# Mutations in a minibinder against an Actinomyces cysteine methyltransferase

The target was a cysteine methyltransferase from Actinomyces, or possibly one domain of it.

Target sequence: MHTLTPRLANAVARSREVLVDAAAHREVVTYGELSALIGGAVLPRHMGPLLHMLGHDCAARGEPQLPALVVNRSTGEVGTPDDAWAAPERAACWEHWARD

Starting minibinder sequence: SLELRLVDDNGMELTMILTEDNSGDEPTYRMEMETRNLKTGRVLRSIHEYTDESDFAFNREEILSMPFPVDGEIITLAEYMARVQ

A model of the two together, with the target as the first chain:
């Protein structure tokens, strides 16, 4: 029987809450901001797998993928290098949660 | 390098390429991941690069330990890979 650890499962759930709120305000969030908003449970540079798991959860729910709202504006070290896929998905997130 | 493709029971395709490049002055590490919803065609794609081995190892262990519903059971990516060799 395999499940995420309680810490990681909580980090995924809290990240979803943060990103739903960001979507409702038509905002984006940096990796560092997201880490801080979930209480530092996962360092910014360790967020890749967590965000992909969140994306899988969004897709399973029939939702646009909230991780598209997470950006790296200041460092260029980690994140999505190809914005062509991300920009439409960000807009979909903003539209989906705008009336939530 | 490690390459993996998994399609879970929810129609989600994960593809992943983990690479260690030792050709330069210091080793560098790269994690390429793509999640595709096969029902809608929606894609989440990321490329992460690291210069710190412990950061790369943490992320590799984290993703390999993640559970996915495959063929009616919950298995980790590590277990999936062991089954397909």

All structures and outcomes described here were predicted rather than measured, and may not reflect real binding.

## H48V + I74G

The H48V + I74G variant was predicted to bind more weakly than the starting sequence, which remained the working design. Binder H48, on strand 4, had rested against target Y31 and G48, and I74, on strand 6, against target H2. The variant could not be placed reliably on the target. Both mutations removed bulk from contact positions, so either could have cost useful packing.

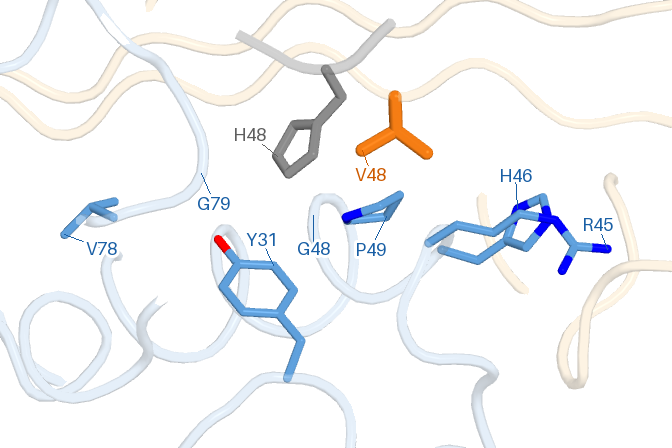
H48V near target Y31, G48 and P49, with the old side chain in gray, the new one in orange and target residues in blue. Dashes in these pictures mark polar contacts in a single prediction; the text goes by what most predictions agree on, which may be fewer bonds.

## I47V

With I47V in place, the binder was expected to roughly match the working design. On strand 4, the isoleucine had made no consistent target contact, whereas the smaller valine met target T80. That contact apparently added little, and the mutation was not kept.

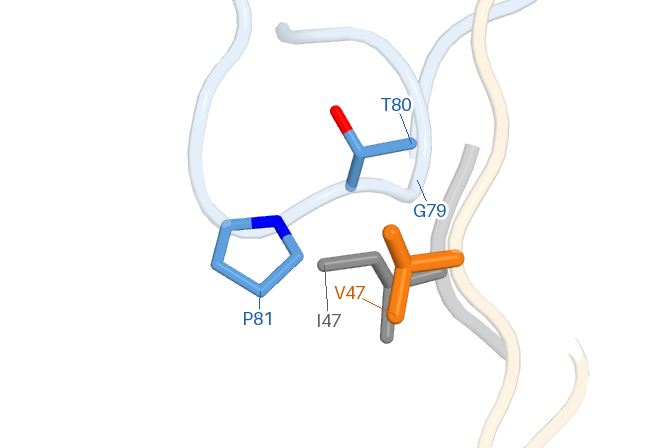
I47V beside target G79, T80 and P81.

## L14E + Y50R

L14E + Y50R brought a large loss of predicted affinity and was discarded. Binder L14 (strand 2) had only grazed target H56, and Y50 (strand 4) target R45. No dependable complex emerged. Burying a glutamate or bringing two arginines together could each be costly, but neither explanation was isolated.

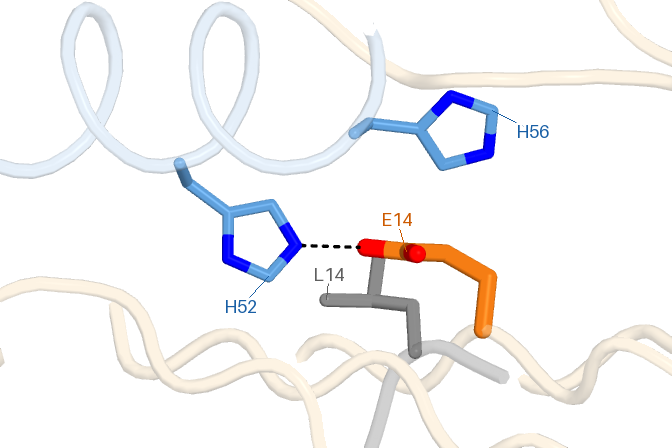
L14E with target H52 and H56.

## R45F

Compared with the working design, the R45F variant was predicted to bind far more weakly. Binder R45, on strand 4, had lain against target W85, and the phenylalanine variant had no well-defined binding mode. Since an aromatic ring can also pack against tryptophan, the old contact did not explain so large a loss. The arginine stayed.

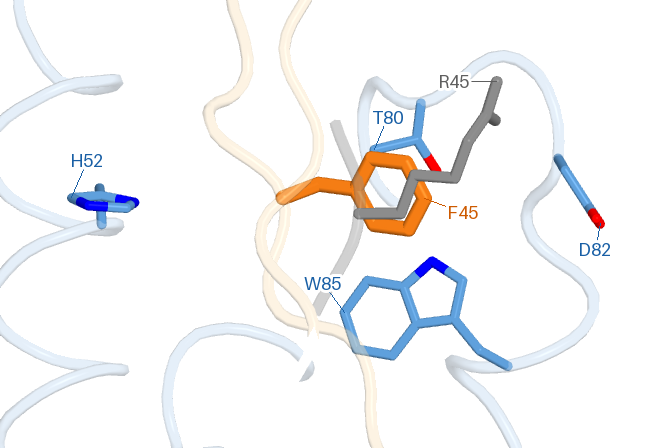
Binder mutation R45F near target T80, D82 and W85.

## H48Y + E79R

With H48Y + E79R, the binder was predicted to outperform the working design by a wide margin, and it took over that role. Binder H48 had touched target Y31 and G48, whereas the tyrosine hydrogen-bonded to the backbone of target G48 and lay against target G48 and P49. Glycine leaves the backbone exposed, which can suit a flat ring. On helix 2, R79 gave up the glutamate's hydrogen bond and packing with target H2.

The binder also shifted, bringing its M12 to target A60 and its M33 to target P49, while its L44 exchanged target H52, P67 and W85 for G55. The tyrosine seemed the likelier contributor, but the mutations were not tested separately.

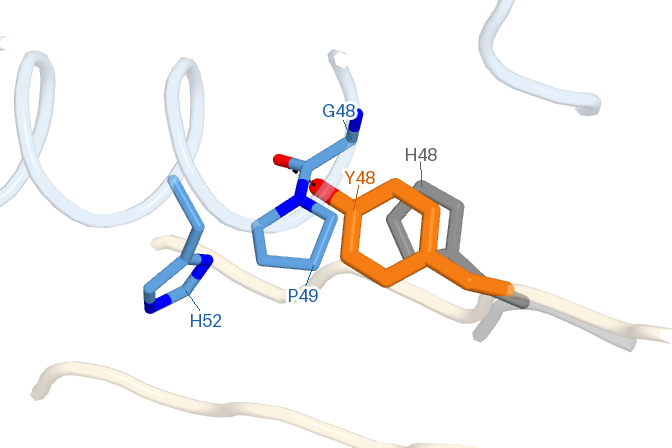
H48Y with target G48, P49 and H52, the old binder superimposed on the new pose.

## L14F + M33L

L14F + M33L gave a gain in predicted affinity and became the working design. Binder L14 had scarcely reached target H52 and H56, but the larger phenylalanine settled against H52. On strand 3, L33 kept the methionine's contact with target H52 and lost that with P49. The pose moved again, adding contacts that included binder I47 with target P81. Better filling of the space beside the target histidine was a plausible cause.

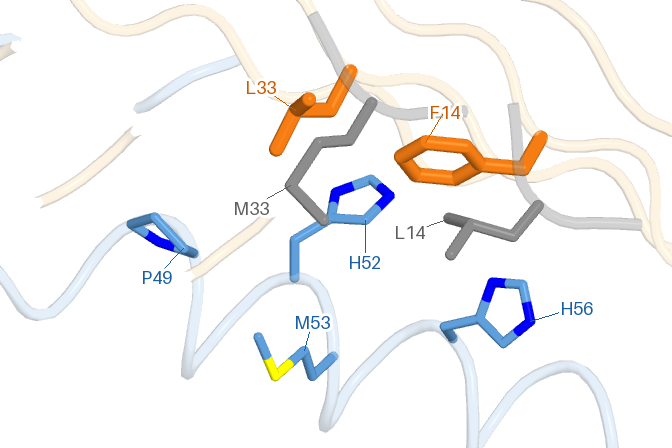
L14F and M33L among target P49, H52, M53 and H56.

## L33M

The L33M variant and the working design were predicted to bind about equally, so L33 was retained. The restored methionine touched target P49 as well as H52 in a shifted pose. Because this reversion left binder F14 intact, it suggested that the preceding gain had come mainly from L14F.

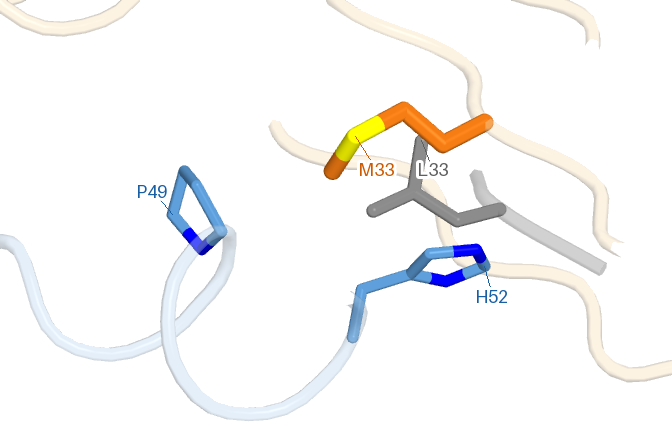
L33M next to target P49 and H52.

## Y48F + R79Y

Carrying Y48F + R79Y, the binder roughly matched the working design in the predictions, and neither mutation was kept. Binder F48 lacked the hydroxyl that had bonded to the backbone of target G48, but its ring covered target G48 and P49. Binder position 79 still had no stable partner. The ring at position 48 therefore appeared to matter more than its hydrogen bond.

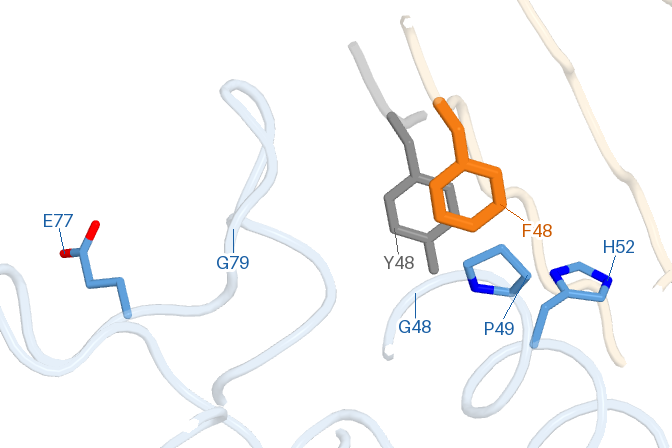
Y48F near target G48, P49 and H52.

## R42K + I47F

R42K + I47F, both on strand 4, left predicted affinity about level and was not adopted. The lysine preserved the arginine's salt bridge to target E89 but not its hydrogen bond to the backbone of target E63. Phenylalanine, like isoleucine, leaned on target P81. Conserving charge at one site and hydrophobicity at the other seemed sufficient.

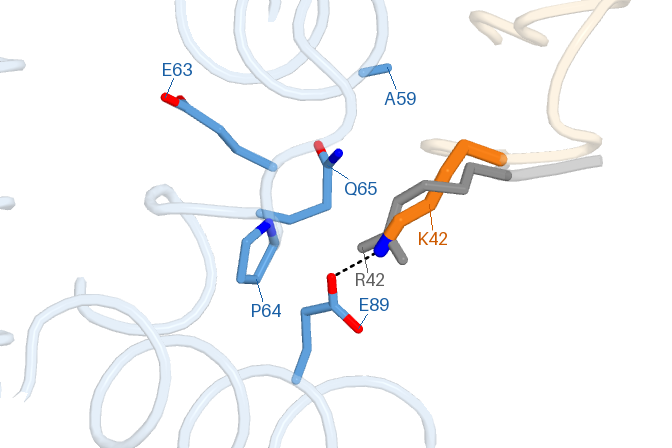
R42K with target E63, Q65 and E89.

## F14W + R42S

Against the working design, the F14W + R42S variant was predicted to bind more weakly and was dropped. Binder W14 still met target H52, while S42 replaced the salt bridge and backbone bond with hydrogen bonds to target Q65 and E89. Elsewhere, binder T35 and Y48 lost their hydrogen bonds to target H56 and G48, respectively. The bulkier ring, the missing charge or both may have been responsible.

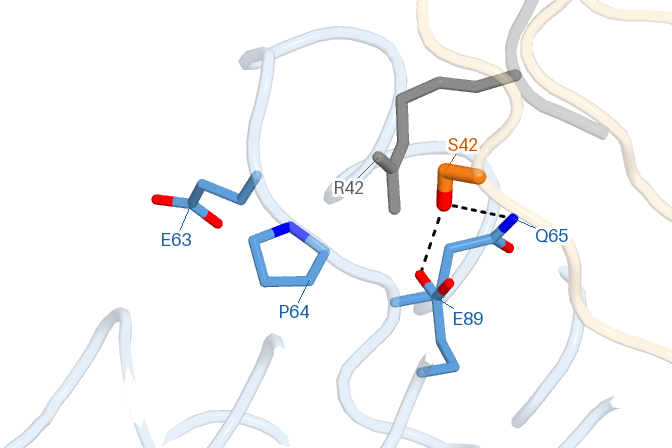
R42S with target E63, Q65 and E89.

## F14G + L44F

With F14G + L44F in place, the binder was expected to fall far short of the working design, which stood. On strand 4, F44 kept the leucine's contacts with target H52, G55 and Q65 and added P67 and W85. Binder G14, however, no longer reached target H52, and binder T35 lost its hydrogen bond to that histidine. Glycine removes packing and tends to destabilize strands, which probably outweighed any benefit from F44.

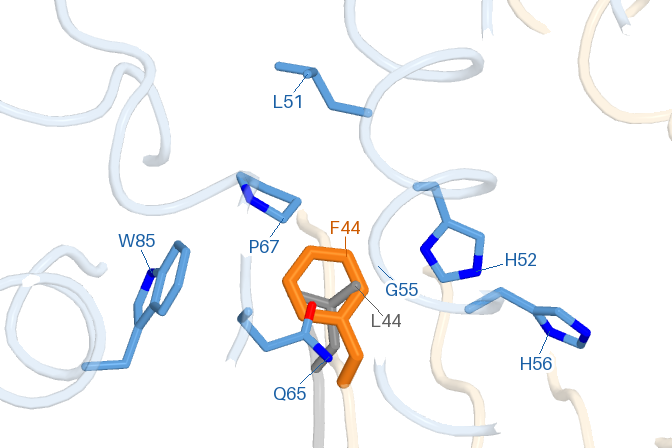
L44F among target H52, G55, Q65, P67 and W85.

## D8Y + M66S

D8Y + M66S caused a steep fall in predicted affinity and was rejected. On strand 1, Y8 pressed against target H56, which the aspartate had only brushed. The binder's loop residue M66 had covered target M53 and H56, whereas serine made only glancing contact with target L8. Losing that hydrophobic cover was a likely cause, although the tyrosine may also have contributed.

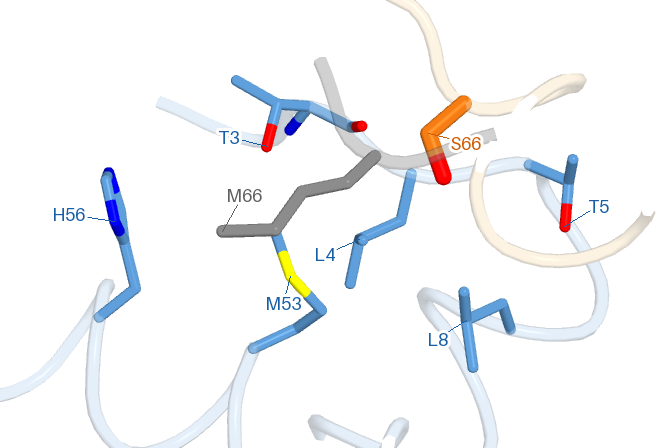
M66S near target L8, M53 and H56.

## D8K

The D8K variant was predicted to bind less tightly than the working design, so the aspartate stayed. Unlike the short aspartate, lysine formed hydrogen bonds to target H52 and H56, but binder M12 lost contact with target H56, and binder I47 with target P81. New polar bonds from a flexible side chain apparently did not repay the lost packing.

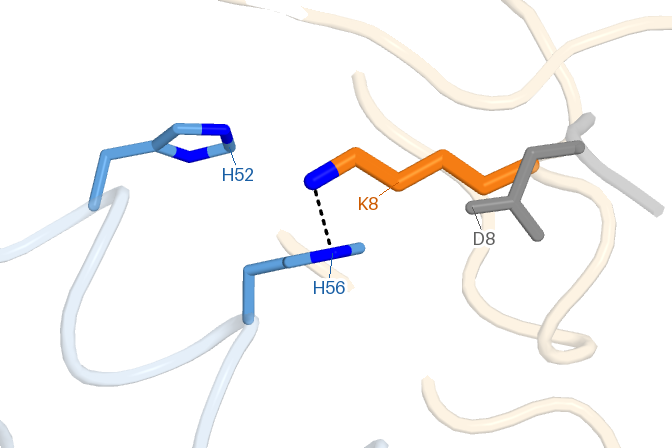
D8K with target H52 and H56, the old binder superimposed on the new pose.

## E34P + D55Y

With E34P + D55Y, the binder was predicted to underperform the working design severely, and both were discarded. Binder D55, on helix 1, had formed a salt bridge with target R45 and a hydrogen bond with target H46, while E34, on strand 3, had hardly met target H52. The variant's placement was uncertain. Tyrosine removed the complementary charge, and proline cannot donate a strand's backbone hydrogen bond, so either could have done the damage.

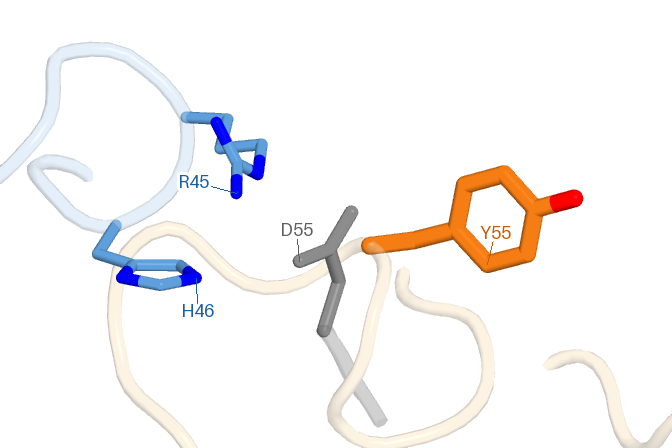
D55Y beside target R45 and H46, the variant superimposed on the earlier design's pose.

## D55E

D55E produced no clear change in predicted affinity and was not carried forward. The longer glutamate maintained the salt bridge to target R45 and the hydrogen bond to target H46, though it no longer packed against that arginine. This site seemed to accept an acid of either length.

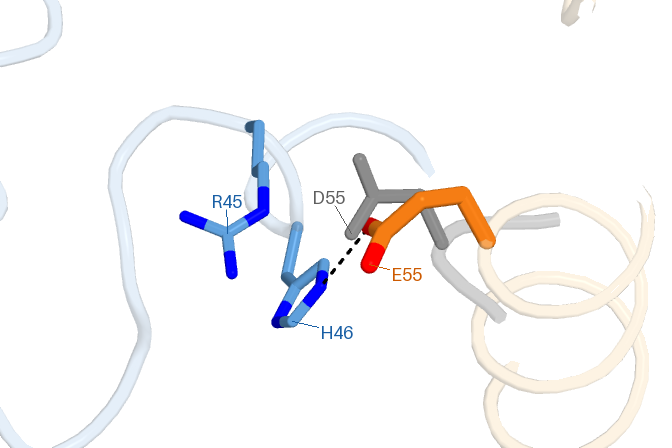
D55E beside target R45 and H46.

## N37Q + E61M

Relative to the working design, the N37Q + E61M variant was predicted to bind much more weakly and was set aside. Binder N37 (strand 3) had hydrogen-bonded to the backbone of target A59, and E61 (helix 1) had only skimmed target M1. No trustworthy pose was obtained. Glutamine may have been too long for that bond, but these sparse contacts did not account for the size of the loss.

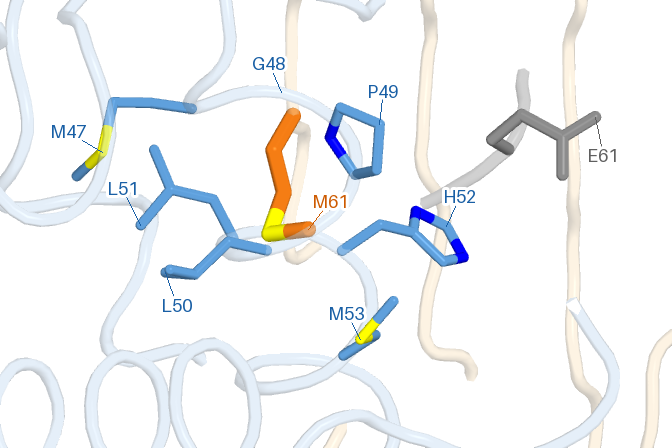
E61M with target M47 through M53, the variant superimposed on the earlier design's pose.

## R45M + E62R

With R45M + E62R in place, the binder was expected to underperform the working design, which was retained. Binder position 45 had no persistent contact before or after. On helix 1, R62 touched target L8, whereas the glutamate had touched P49, and binder N59 lost its hydrogen bond to the backbone of target R45. A charged group may have suited this nonpolar patch poorly, although an effect of R45M could not be excluded.

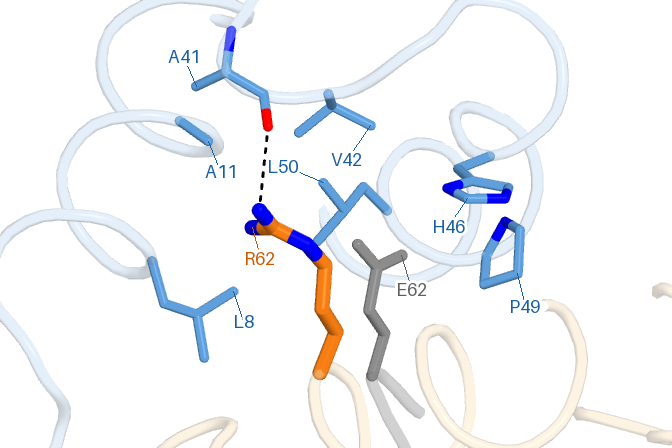
E62R near target L8, P49 and L50.

## E62L

E62L yielded a gain in predicted affinity and became the working design. Leucine exchanged the glutamate's contact with target P49 for packing against target L8 and L50, plausibly because a hydrophobic side chain is cheaper to bury among leucines. As the pose shifted, binder F14 met target M53 and H56, and binder M31 met target P49. The gain came despite losing the salt bridge between binder R42 and target E89.

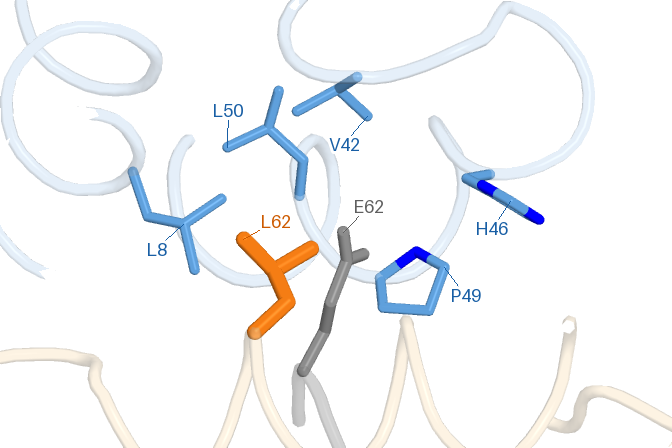
E62L near target L8, P49 and L50.

## F14A

The F14A variant was predicted to bind far more weakly than the working design and was not kept. The phenylalanine had lain against target M53 and H56, whereas alanine held no lasting contact. The binder moved, losing the hydrogen bond from its D8 to target H56 and the contacts of its N10 and M31 with target A60 and P49. This single mutation implied that the ring helped to seat the surrounding sheet.

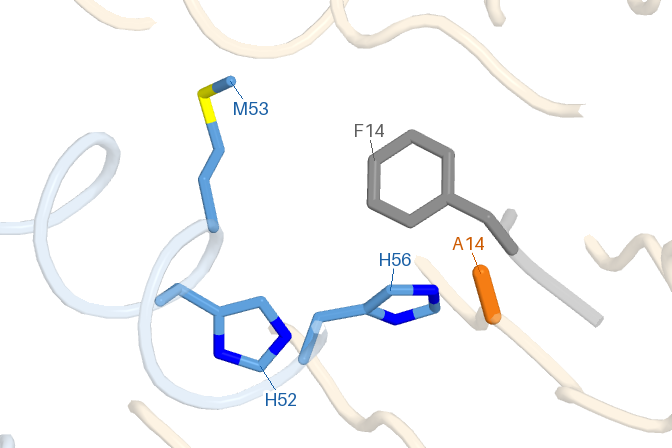
F14A with target H52, M53 and H56.

## What the predictions favored

The best design overall carried L14F + M33L + H48Y + E62L + E79R and was predicted to bind far more tightly than the start, with a confidently modelled interface.

Final sequence: SLELRLVDDNGMEFTMILTEDNSGDEPTYRMELETRNLKTGRVLRSIYEYTDESDFAFNRELILSMPFPVDGEIITLARYMARVQ

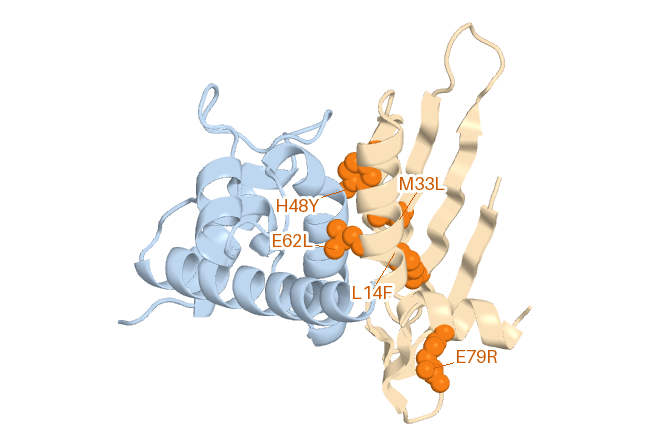
The final complex, with the target in pale blue, the binder in pale orange and side chains that differ from the start as orange spheres.

The predictions favored a binder that covered the target helix from R45 to A60 with well-fitted, largely hydrophobic side chains. Phenylalanine at binder position 14, against target M53 and H56, had the clearest support, along with leucine at 62, against target L8 and L50. Position 48 accepted tyrosine or phenylalanine over target G48 and P49, and position 33 accepted leucine or methionine. Binder M12, I63, M66 and F68 extended this surface, though none was tested alone.

Among polar contacts, the favored designs kept an acid at binder position 55, facing target R45 and H46. In the final model, the hydroxyls of binder T35 and S46 also bonded to target H52. Binder positions 47 and 79 tolerated the replacements tried.

The predictions argued against shrinking binder F14, or introducing lysine at position 8 or phenylalanine at 45. With less certainty, because the mutations were paired, they also disfavored charge or tryptophan at 14, valine at 48, arginine at 62, serine at 66, proline in strand 3 and loss of the acid at 55. Additional contacts alone were not enough, and the predictions rewarded side chains whose size and polarity matched the target surface beneath them.